Fitting an antibody to the helices of a STAS/SEC14 domain

How do you grip a surface that is greasy and charged at once? Our target was a STAS/SEC14 domain-containing protein from Myxococcota, and its largely helical site mixed tryptophan, methionine and leucine with arginines and glutamates. Covering the oily groups meant taking water away from charges nearby.

Here was the target: MSECIFKWVKKDDLMVGVNTAGPIDDKTWAAFMEDFTAGDFSYYIGGTLGILEVSPVQRRQAAVALREHSMGLVVITDDVLVRGVVTAVSWLGAKVRSFAWKDFDRAMDHINIVDRKQEVTEILDRLRAECLAELEAQREERRRSLHG

And here was the starting antibody Fv: VH: EVQLQESGPSLVKPSQTLSLTCSVTGDSITSDAWSWIRKFPGNKLEYMGYIDGGGNTDYHPSLKSRISITRDTSKNQYYLQLNSVTTEDTATYYCARFFTEYWGQGTSVTVSS VL: DIVLTQSPATLSVTPGDSVSLSCRASQSVLRLLHWYQQKSHESPRLLIKYAKKLDSGIPSRFSGSGSGTDFTLSINSVETEDFGMYFCQQDYGLPLTFGGGTKLEIK

Here is the predicted structure of the unmutated complex.
Amino acid sequence: MSECIFKWVKKDDLMVGVNTAGPIDDKTWAAFMEDFTAGDFSYYIGGTLGILEVSPVQRRQAAVALREHSMGLVVITDDVLVRGVVTAVSWLGAKVRSFAWKDFDRAMDHINIVDRKQEVTEILDRLRAECLAELEAQREERRRSLHG
Amino acid sequence: EVQLQESGPSLVKPSQTLSLTCSVTGDSITSDAWSWIRKFPGNKLEYMGYIDGGGNTDYHPSLKSRISITRDTSKNQYYLQLNSVTTEDTATYYCARFFTEYWGQGTSVTVSS
Amino acid sequence: DIVLTQSPATLSVTPGDSVSLSCRASQSVLRLLHWYQQKSHESPRLLIKYAKKLDSGIPSRFSGSGSGTDFTLSINSVETEDFGMYFCQQDYGLPLTFGGGTKLEIK
Repeated sequence: MSECIFKWVKKDDLMVGVNTAGPIDDKTWAAFMEDFTAGDFSYYIGGTLGILEVSPVQRRQAAVALREHSMGLVVITDDVLVRGVVTAVSWLGAKVRSFAWKDFDRAMDHINIVDRKQEVTEILDRLRAECLAELEAQREERRRSLHG
Repeated sequence: EVQLQESGPSLVKPSQTLSLTCSVTGDSITSDAWSWIRKFPGNKLEYMGYIDGGGNTDYHPSLKSRISITRDTSKNQYYLQLNSVTTEDTATYYCARFFTEYWGQGTSVTVSS
Repeated sequence: DIVLTQSPATLSVTPGDSVSLSCRASQSVLRLLHWYQQKSHESPRLLIKYAKKLDSGIPSRFSGSGSGTDFTLSINSVETEDFGMYFCQQDYGLPLTFGGGTKLEIK
């Protein structure tokens, strides 16, 4: 099972992340949690390109980190399993919602940053491209292993 | 503002079940997680467990065989049951919101013959 | 279990002094470390969340620092209402655990 590719960036008061399918390795998770709990941004936008496999421990730690009421938090995903994870996190008091990719405008409206939609889109597109490039590199390495 | 209030007996005999109620006002118990914490003589705090907004529970491993946390959403209350108590369960019991800026006043429970 | 070791156990000071209280975790808890104050006959009160962030309404003389395993609560110019017990608590790992506490008392 390939671990997910999870990339994020902080810019001004935004923290934006994109992930591919798979479980999150402990090193990547620790790095994400360190940045996320630093408290130096006002908005988190996460976009999923596949099923993010989040352990029960990781879900609880995410809920602890997301509980700050003053932060605008959304997850953009077409995956029903990811939406279920977001719901479970919200049961621990975290103020996070999920939206489908087709509902991106509503997600920006929900956290009151519609005027910054283009800025967020540009960041998401860059991170998506980085994730897809790394995913393609992993597929190439796996294909070589099967034929070598 | 969120307020929590514990209620229940102050004295329980060994081998019996300790039952406590936490009444919550100012927030719905379905919108957050809610915990039980106890403070032993000597100022040691122990996190006993919680019930989340969906009704799922997590318990301290040392208590797992004898603890139960339940709720009644229509009364906006949640409950602690601790079975087979001994004198070592003597403590002040607190209810608290899980990540907690809101604690109840605490209720002193003595386990004695 | 993640053990949180607080030191010193007791700290005797005069109002106006500045103090630091230590909390050491047996393994990394990242920044998921919180500080509480408990005065006599009162419930615990959250002071600092996520190692460094003051809770709403907490005076600015309180501050927190650290990440990983070593954490410090600092009080700049202790006031008479600050005397009491101070606990650290982690919610990185299960079970959730508290430190043994530091008693801040008048000299």

Numbering ran sequentially along each chain, with no antibody scheme. Every structure and every change in binding came from computation, and none from measurement.

The first trial put glutamate in place of both light-chain Gly93 and Leu96, and predicted affinity fell. Both had only grazed the target's Arg60, and Glu96 now formed a salt bridge with it. Perhaps the cost of shielding two new charges from water outweighed that gain.

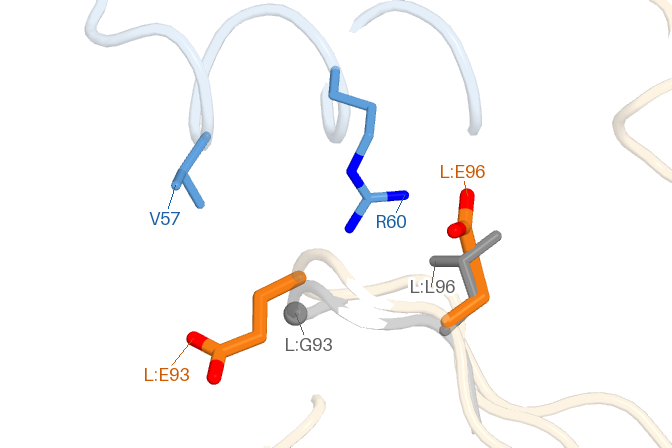
Glutamates in place of light-chain Gly93 and Leu96 near the target's Val57 and Arg60, with old side chains gray, new ones orange and target residues blue. Here and below, any dashes link polar atoms that lie close in one sampled model; the description keeps to bonds found in a majority of the models.

Put simply, glycine in place of heavy-chain Asp32 left the binder predicted to stick about as before, and the running best stood. A salt bridge to the target's Arg67 vanished, but so did the close approach of heavy-chain Arg97 to that same positive charge. The effects may have cancelled.

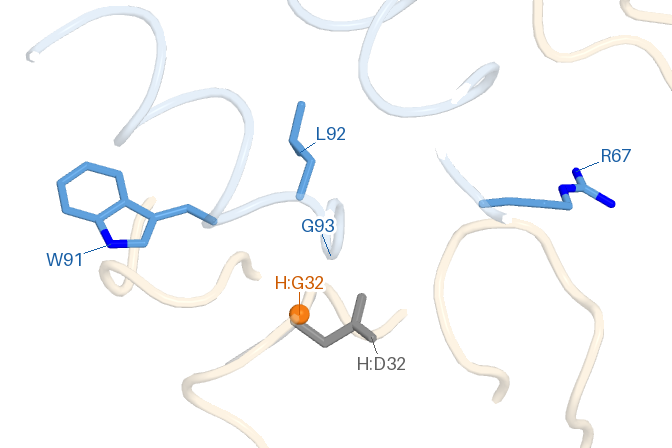
Glycine in place of heavy-chain Asp32, with the target's Arg67, Trp91, Leu92 and Gly93.

With alanine in place of heavy-chain Gly53, the modelled interface bound worse. The backbone hydrogen bond from this CDR-H2 position to the target's Trp91 survived, and the methyl group added contact. The contacts alone did not explain the loss.

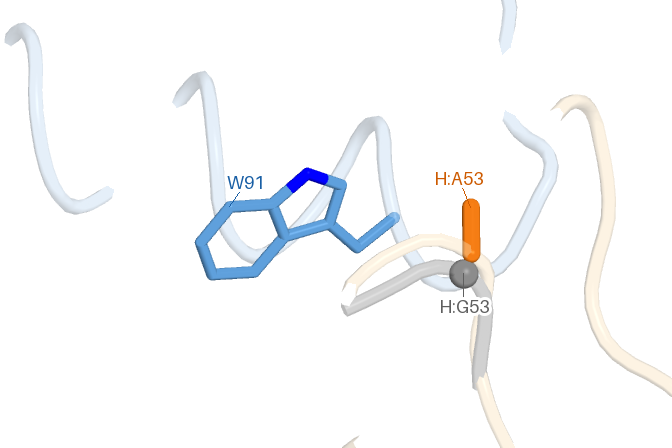
Alanine in place of heavy-chain Gly53, beside the target's Trp91.

Introduced together, valine in place of light-chain Leu30 and arginine in place of light-chain Tyr50 improved predicted affinity, giving a new running best. Leucine had rested against the target's Ala30 and Met33, while valine met Met33 and Glu34. Arginine kept tyrosine's contact with the target's Ala65 and hydrogen-bonded to the backbone of Arg67, where tyrosine had reached that of Val64. Light-chain Arg31 also gained a hydrogen bond to the target's Thr37. Both edits were carried forward, and neither could be credited alone.

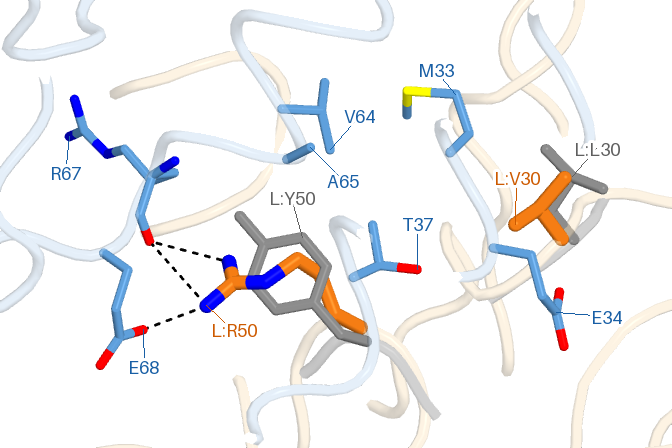
Valine in place of light-chain Leu30 and arginine in place of Tyr50, with target residues including Met33, Glu34, Val64, Ala65 and Arg67.

Leucine in place of heavy-chain Asp52 made the binder stick far less tightly, by prediction. Aspartate had lain against the target's Trp91, but the variant could not be placed reliably, leaving no contacts to read. Possibly the loop needed a short polar side chain to hold its shape.

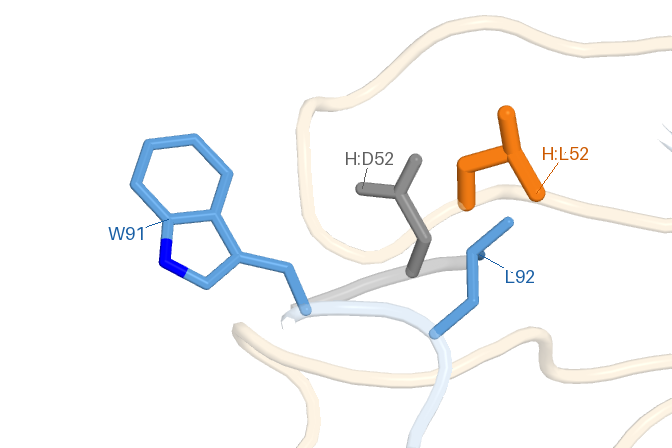
Leucine in place of heavy-chain Asp52, with the target's Trp91 and Leu92.

For the variant with lysine in place of light-chain Arg31, computed binding was worse. Arginine had made a salt bridge with the target's Glu34, hydrogen-bonded to its backbone and to Thr37, and leaned on Ala38. Lysine kept the charge, yet only brushed Glu34 and Thr37. The broad guanidinium group, able to serve several partners at once, apparently mattered.

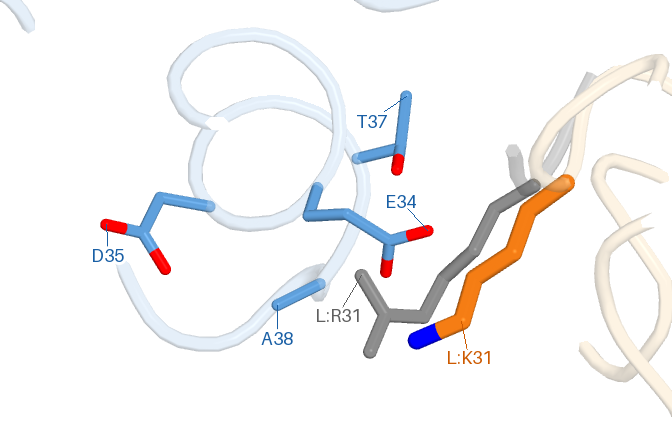
Lysine in place of light-chain Arg31, with the target's Glu34, Asp35, Thr37 and Ala38.

The next trial introduced arginine in place of heavy-chain Gly53 and glutamine in place of light-chain Tyr92, and predicted affinity was severely compromised. Glycine had bonded to the backbone of the target's Trp91, while tyrosine had lain against Gln61 and used its own backbone to hydrogen-bond with Arg60 and Gln61. No trustworthy complex emerged, and this trial could not divide the blame.

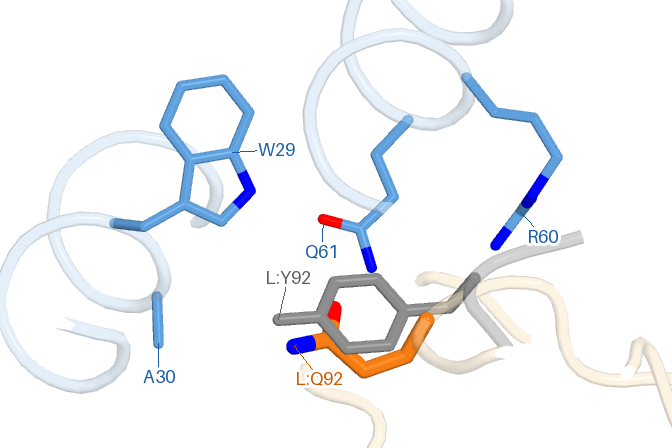
Glutamine in place of light-chain Tyr92, with the target's Trp29, Ala30, Arg60 and Gln61.

Tyrosine in place of heavy-chain Phe98, together with leucine in place of light-chain Arg31, loosened the predicted grip. Phenylalanine had nestled among the target's Ala63, Val64, Arg67 and Leu92, whereas tyrosine met Arg60 and Val64. Leucine touched Thr37 but could make none of arginine's polar bonds. Either edit might have been responsible.

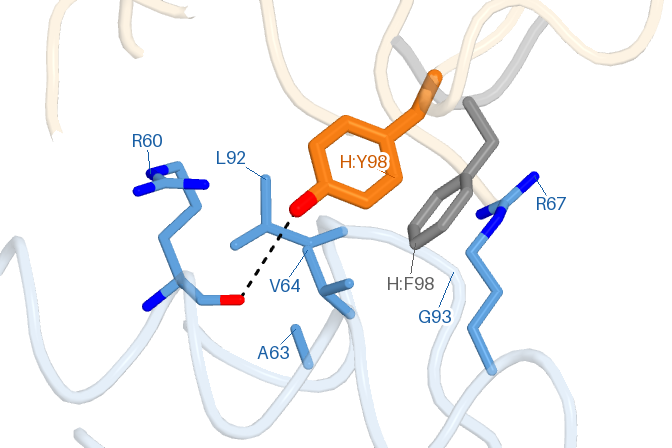
Tyrosine in place of heavy-chain Phe98, with target residues including Arg60, Ala63, Val64, Arg67 and Leu92.

With glutamate in place of light-chain Val30 and isoleucine in place of light-chain Tyr92, the interface was predicted to bind far worse. The variant's position was too uncertain to interpret. An acid where valine had touched the target's Met33 and Glu34 could have been repelled, and the ring against Gln61 was gone too.

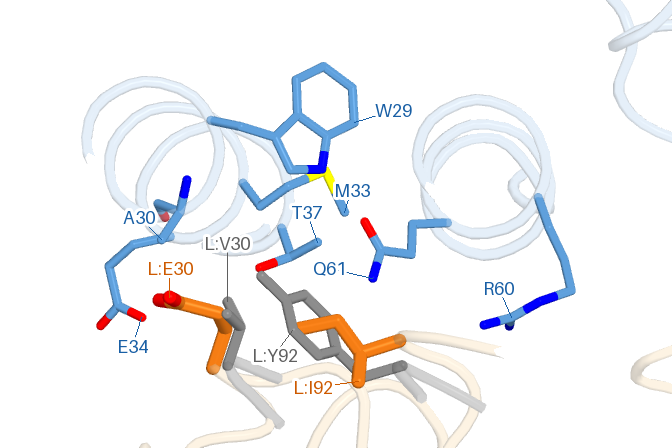
Glutamate in place of light-chain Val30 and isoleucine in place of Tyr92, laid onto the earlier design's pose near the target's Met33, Glu34, Arg60 and Gln61.

Introduced alone, glutamine in place of light-chain Tyr92 sharply reduced predicted affinity, again without a dependable structure. So this edit sufficed for a large loss, even with heavy-chain Gly53 intact. A flexible amide was probably a poor substitute for a flat ring against the target's Gln61.

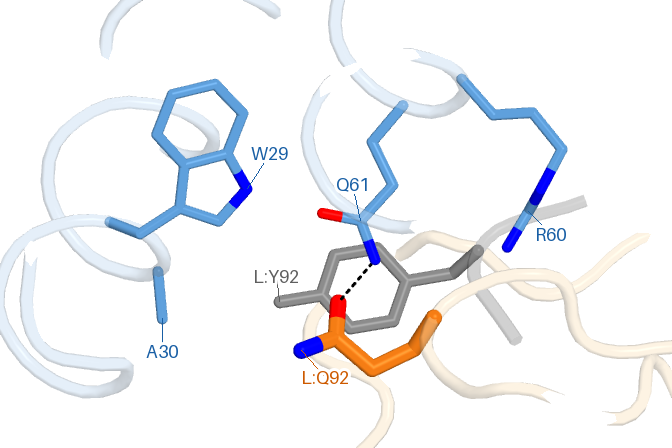
Glutamine in place of light-chain Tyr92, with the target's Trp29, Ala30, Arg60 and Gln61.

Tryptophan in place of light-chain Tyr92 made the modelled binder stick more tightly, and it joined the running best. It preserved tyrosine's contacts, while its larger ring system reached the target's Trp29, Ala30 and Met33. Covering that hydrophobic patch was the likely benefit.

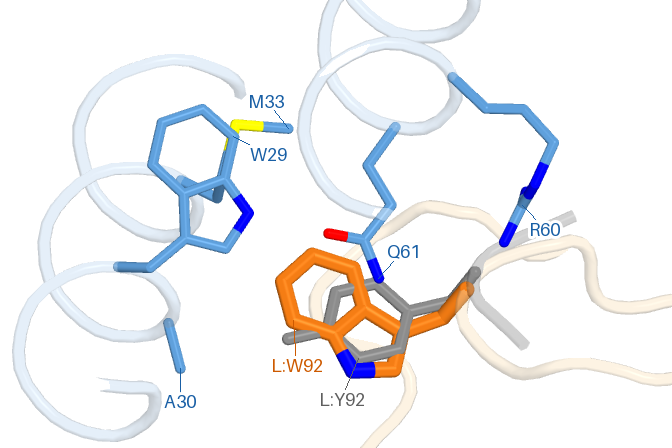
Tryptophan in place of light-chain Tyr92, with the target's Trp29, Ala30, Met33, Arg60 and Gln61.

For the variant with asparagine in place of light-chain Asp91, computed binding was better, and this edit was also kept. Both residues touched the target's Val64 and hydrogen-bonded to Arg60 through their backbones, but asparagine added a side-chain bond to Arg60. Heavy-chain Ala33 also gained a backbone bond to the target's Trp91. Aspartate had made no salt bridge here, so a neutral amide may have been easier to bury.

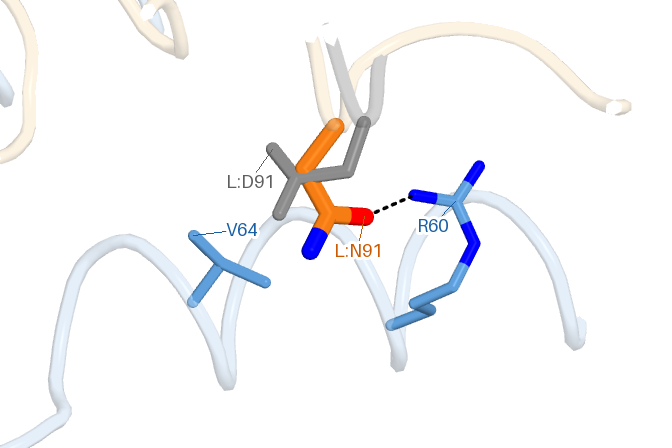
Asparagine in place of light-chain Asp91, with the target's Arg60 and Val64.

Isoleucine in place of light-chain Trp92 gave a far lower predicted affinity. The backbone bonds and the contact with the target's Gln61 remained, but Trp29, Ala30 and Met33 were out of reach. Light-chain Arg50 also traded its bonds to the target's backbone for a salt bridge with Glu68. Being oily was evidently not enough at position 92.

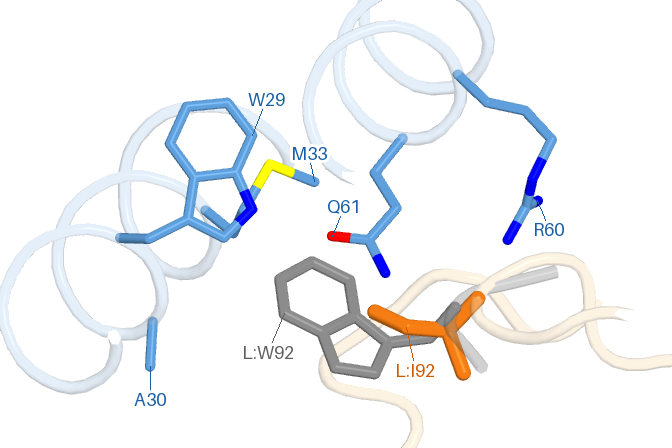
Isoleucine in place of light-chain Trp92, with the target's Trp29, Ala30, Met33, Arg60 and Gln61.

Valine in place of heavy-chain Gly53 left the binder predicted to stick less tightly. Like alanine, it kept the backbone bond to the target's Trp91 and added contact, although here heavy-chain Ala33 lost its own bond to that residue. Perhaps this loop favored a conformation easiest for glycine.

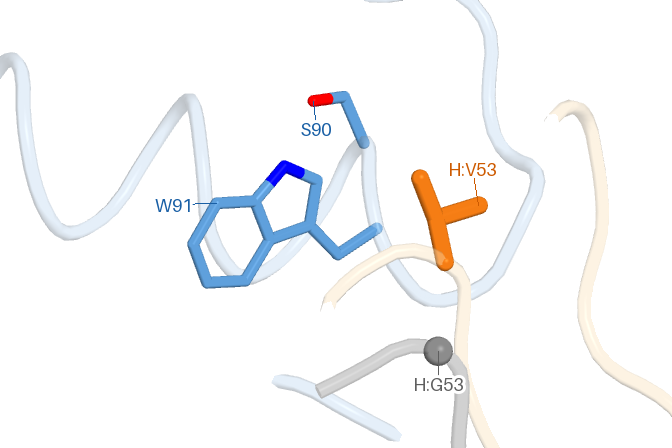
Valine in place of heavy-chain Gly53, with the target's Ser90 and Trp91.

The best design overall therefore carried light-chain Val30, Arg50, Asn91 and Trp92, with the heavy chain unchanged. It was predicted to bind far better than the start, through a confidently modelled interface.

Its sequence was: VH: EVQLQESGPSLVKPSQTLSLTCSVTGDSITSDAWSWIRKFPGNKLEYMGYIDGGGNTDYHPSLKSRISITRDTSKNQYYLQLNSVTTEDTATYYCARFFTEYWGQGTSVTVSS VL: DIVLTQSPATLSVTPGDSVSLSCRASQSVVRLLHWYQQKSHESPRLLIKRAKKLDSGIPSRFSGSGSGTDFTLSINSVETEDFGMYFCQQNWGLPLTFGGGTKLEIK

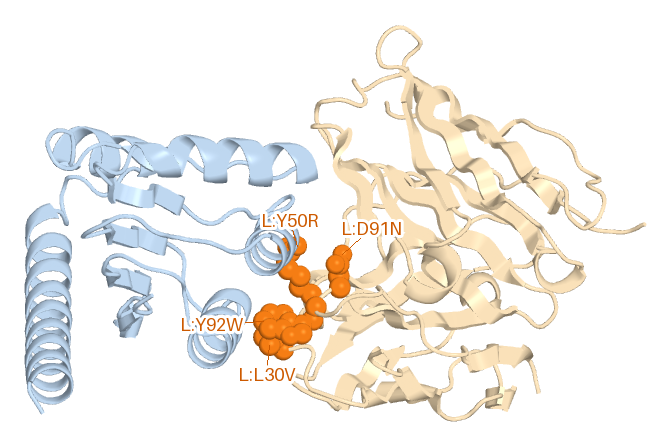
The whole final complex, with the target pale blue, the binder pale orange and side chains that differ from the start as orange spheres.

So what did this target want? On the light chain, the predictions favored a large aromatic at 92, spanning the target's Trp29, Met33 and Gln61, a neutral amide at 91 beside Arg60, and arginine at 31 facing Glu34. Val30 and Arg50 were favored as a pair. On the heavy chain, they favored keeping Asp52 and Gly53 against the target's Trp91, with Phe98 and Phe99 covering Val64, while the salt bridge from Asp32 seemed dispensable.

They argued against non-aromatic residues at light-chain 92, lysine at light-chain 31, paired glutamates at light-chain 93 and 96, leucine at heavy-chain 52, and added bulk at heavy-chain 53.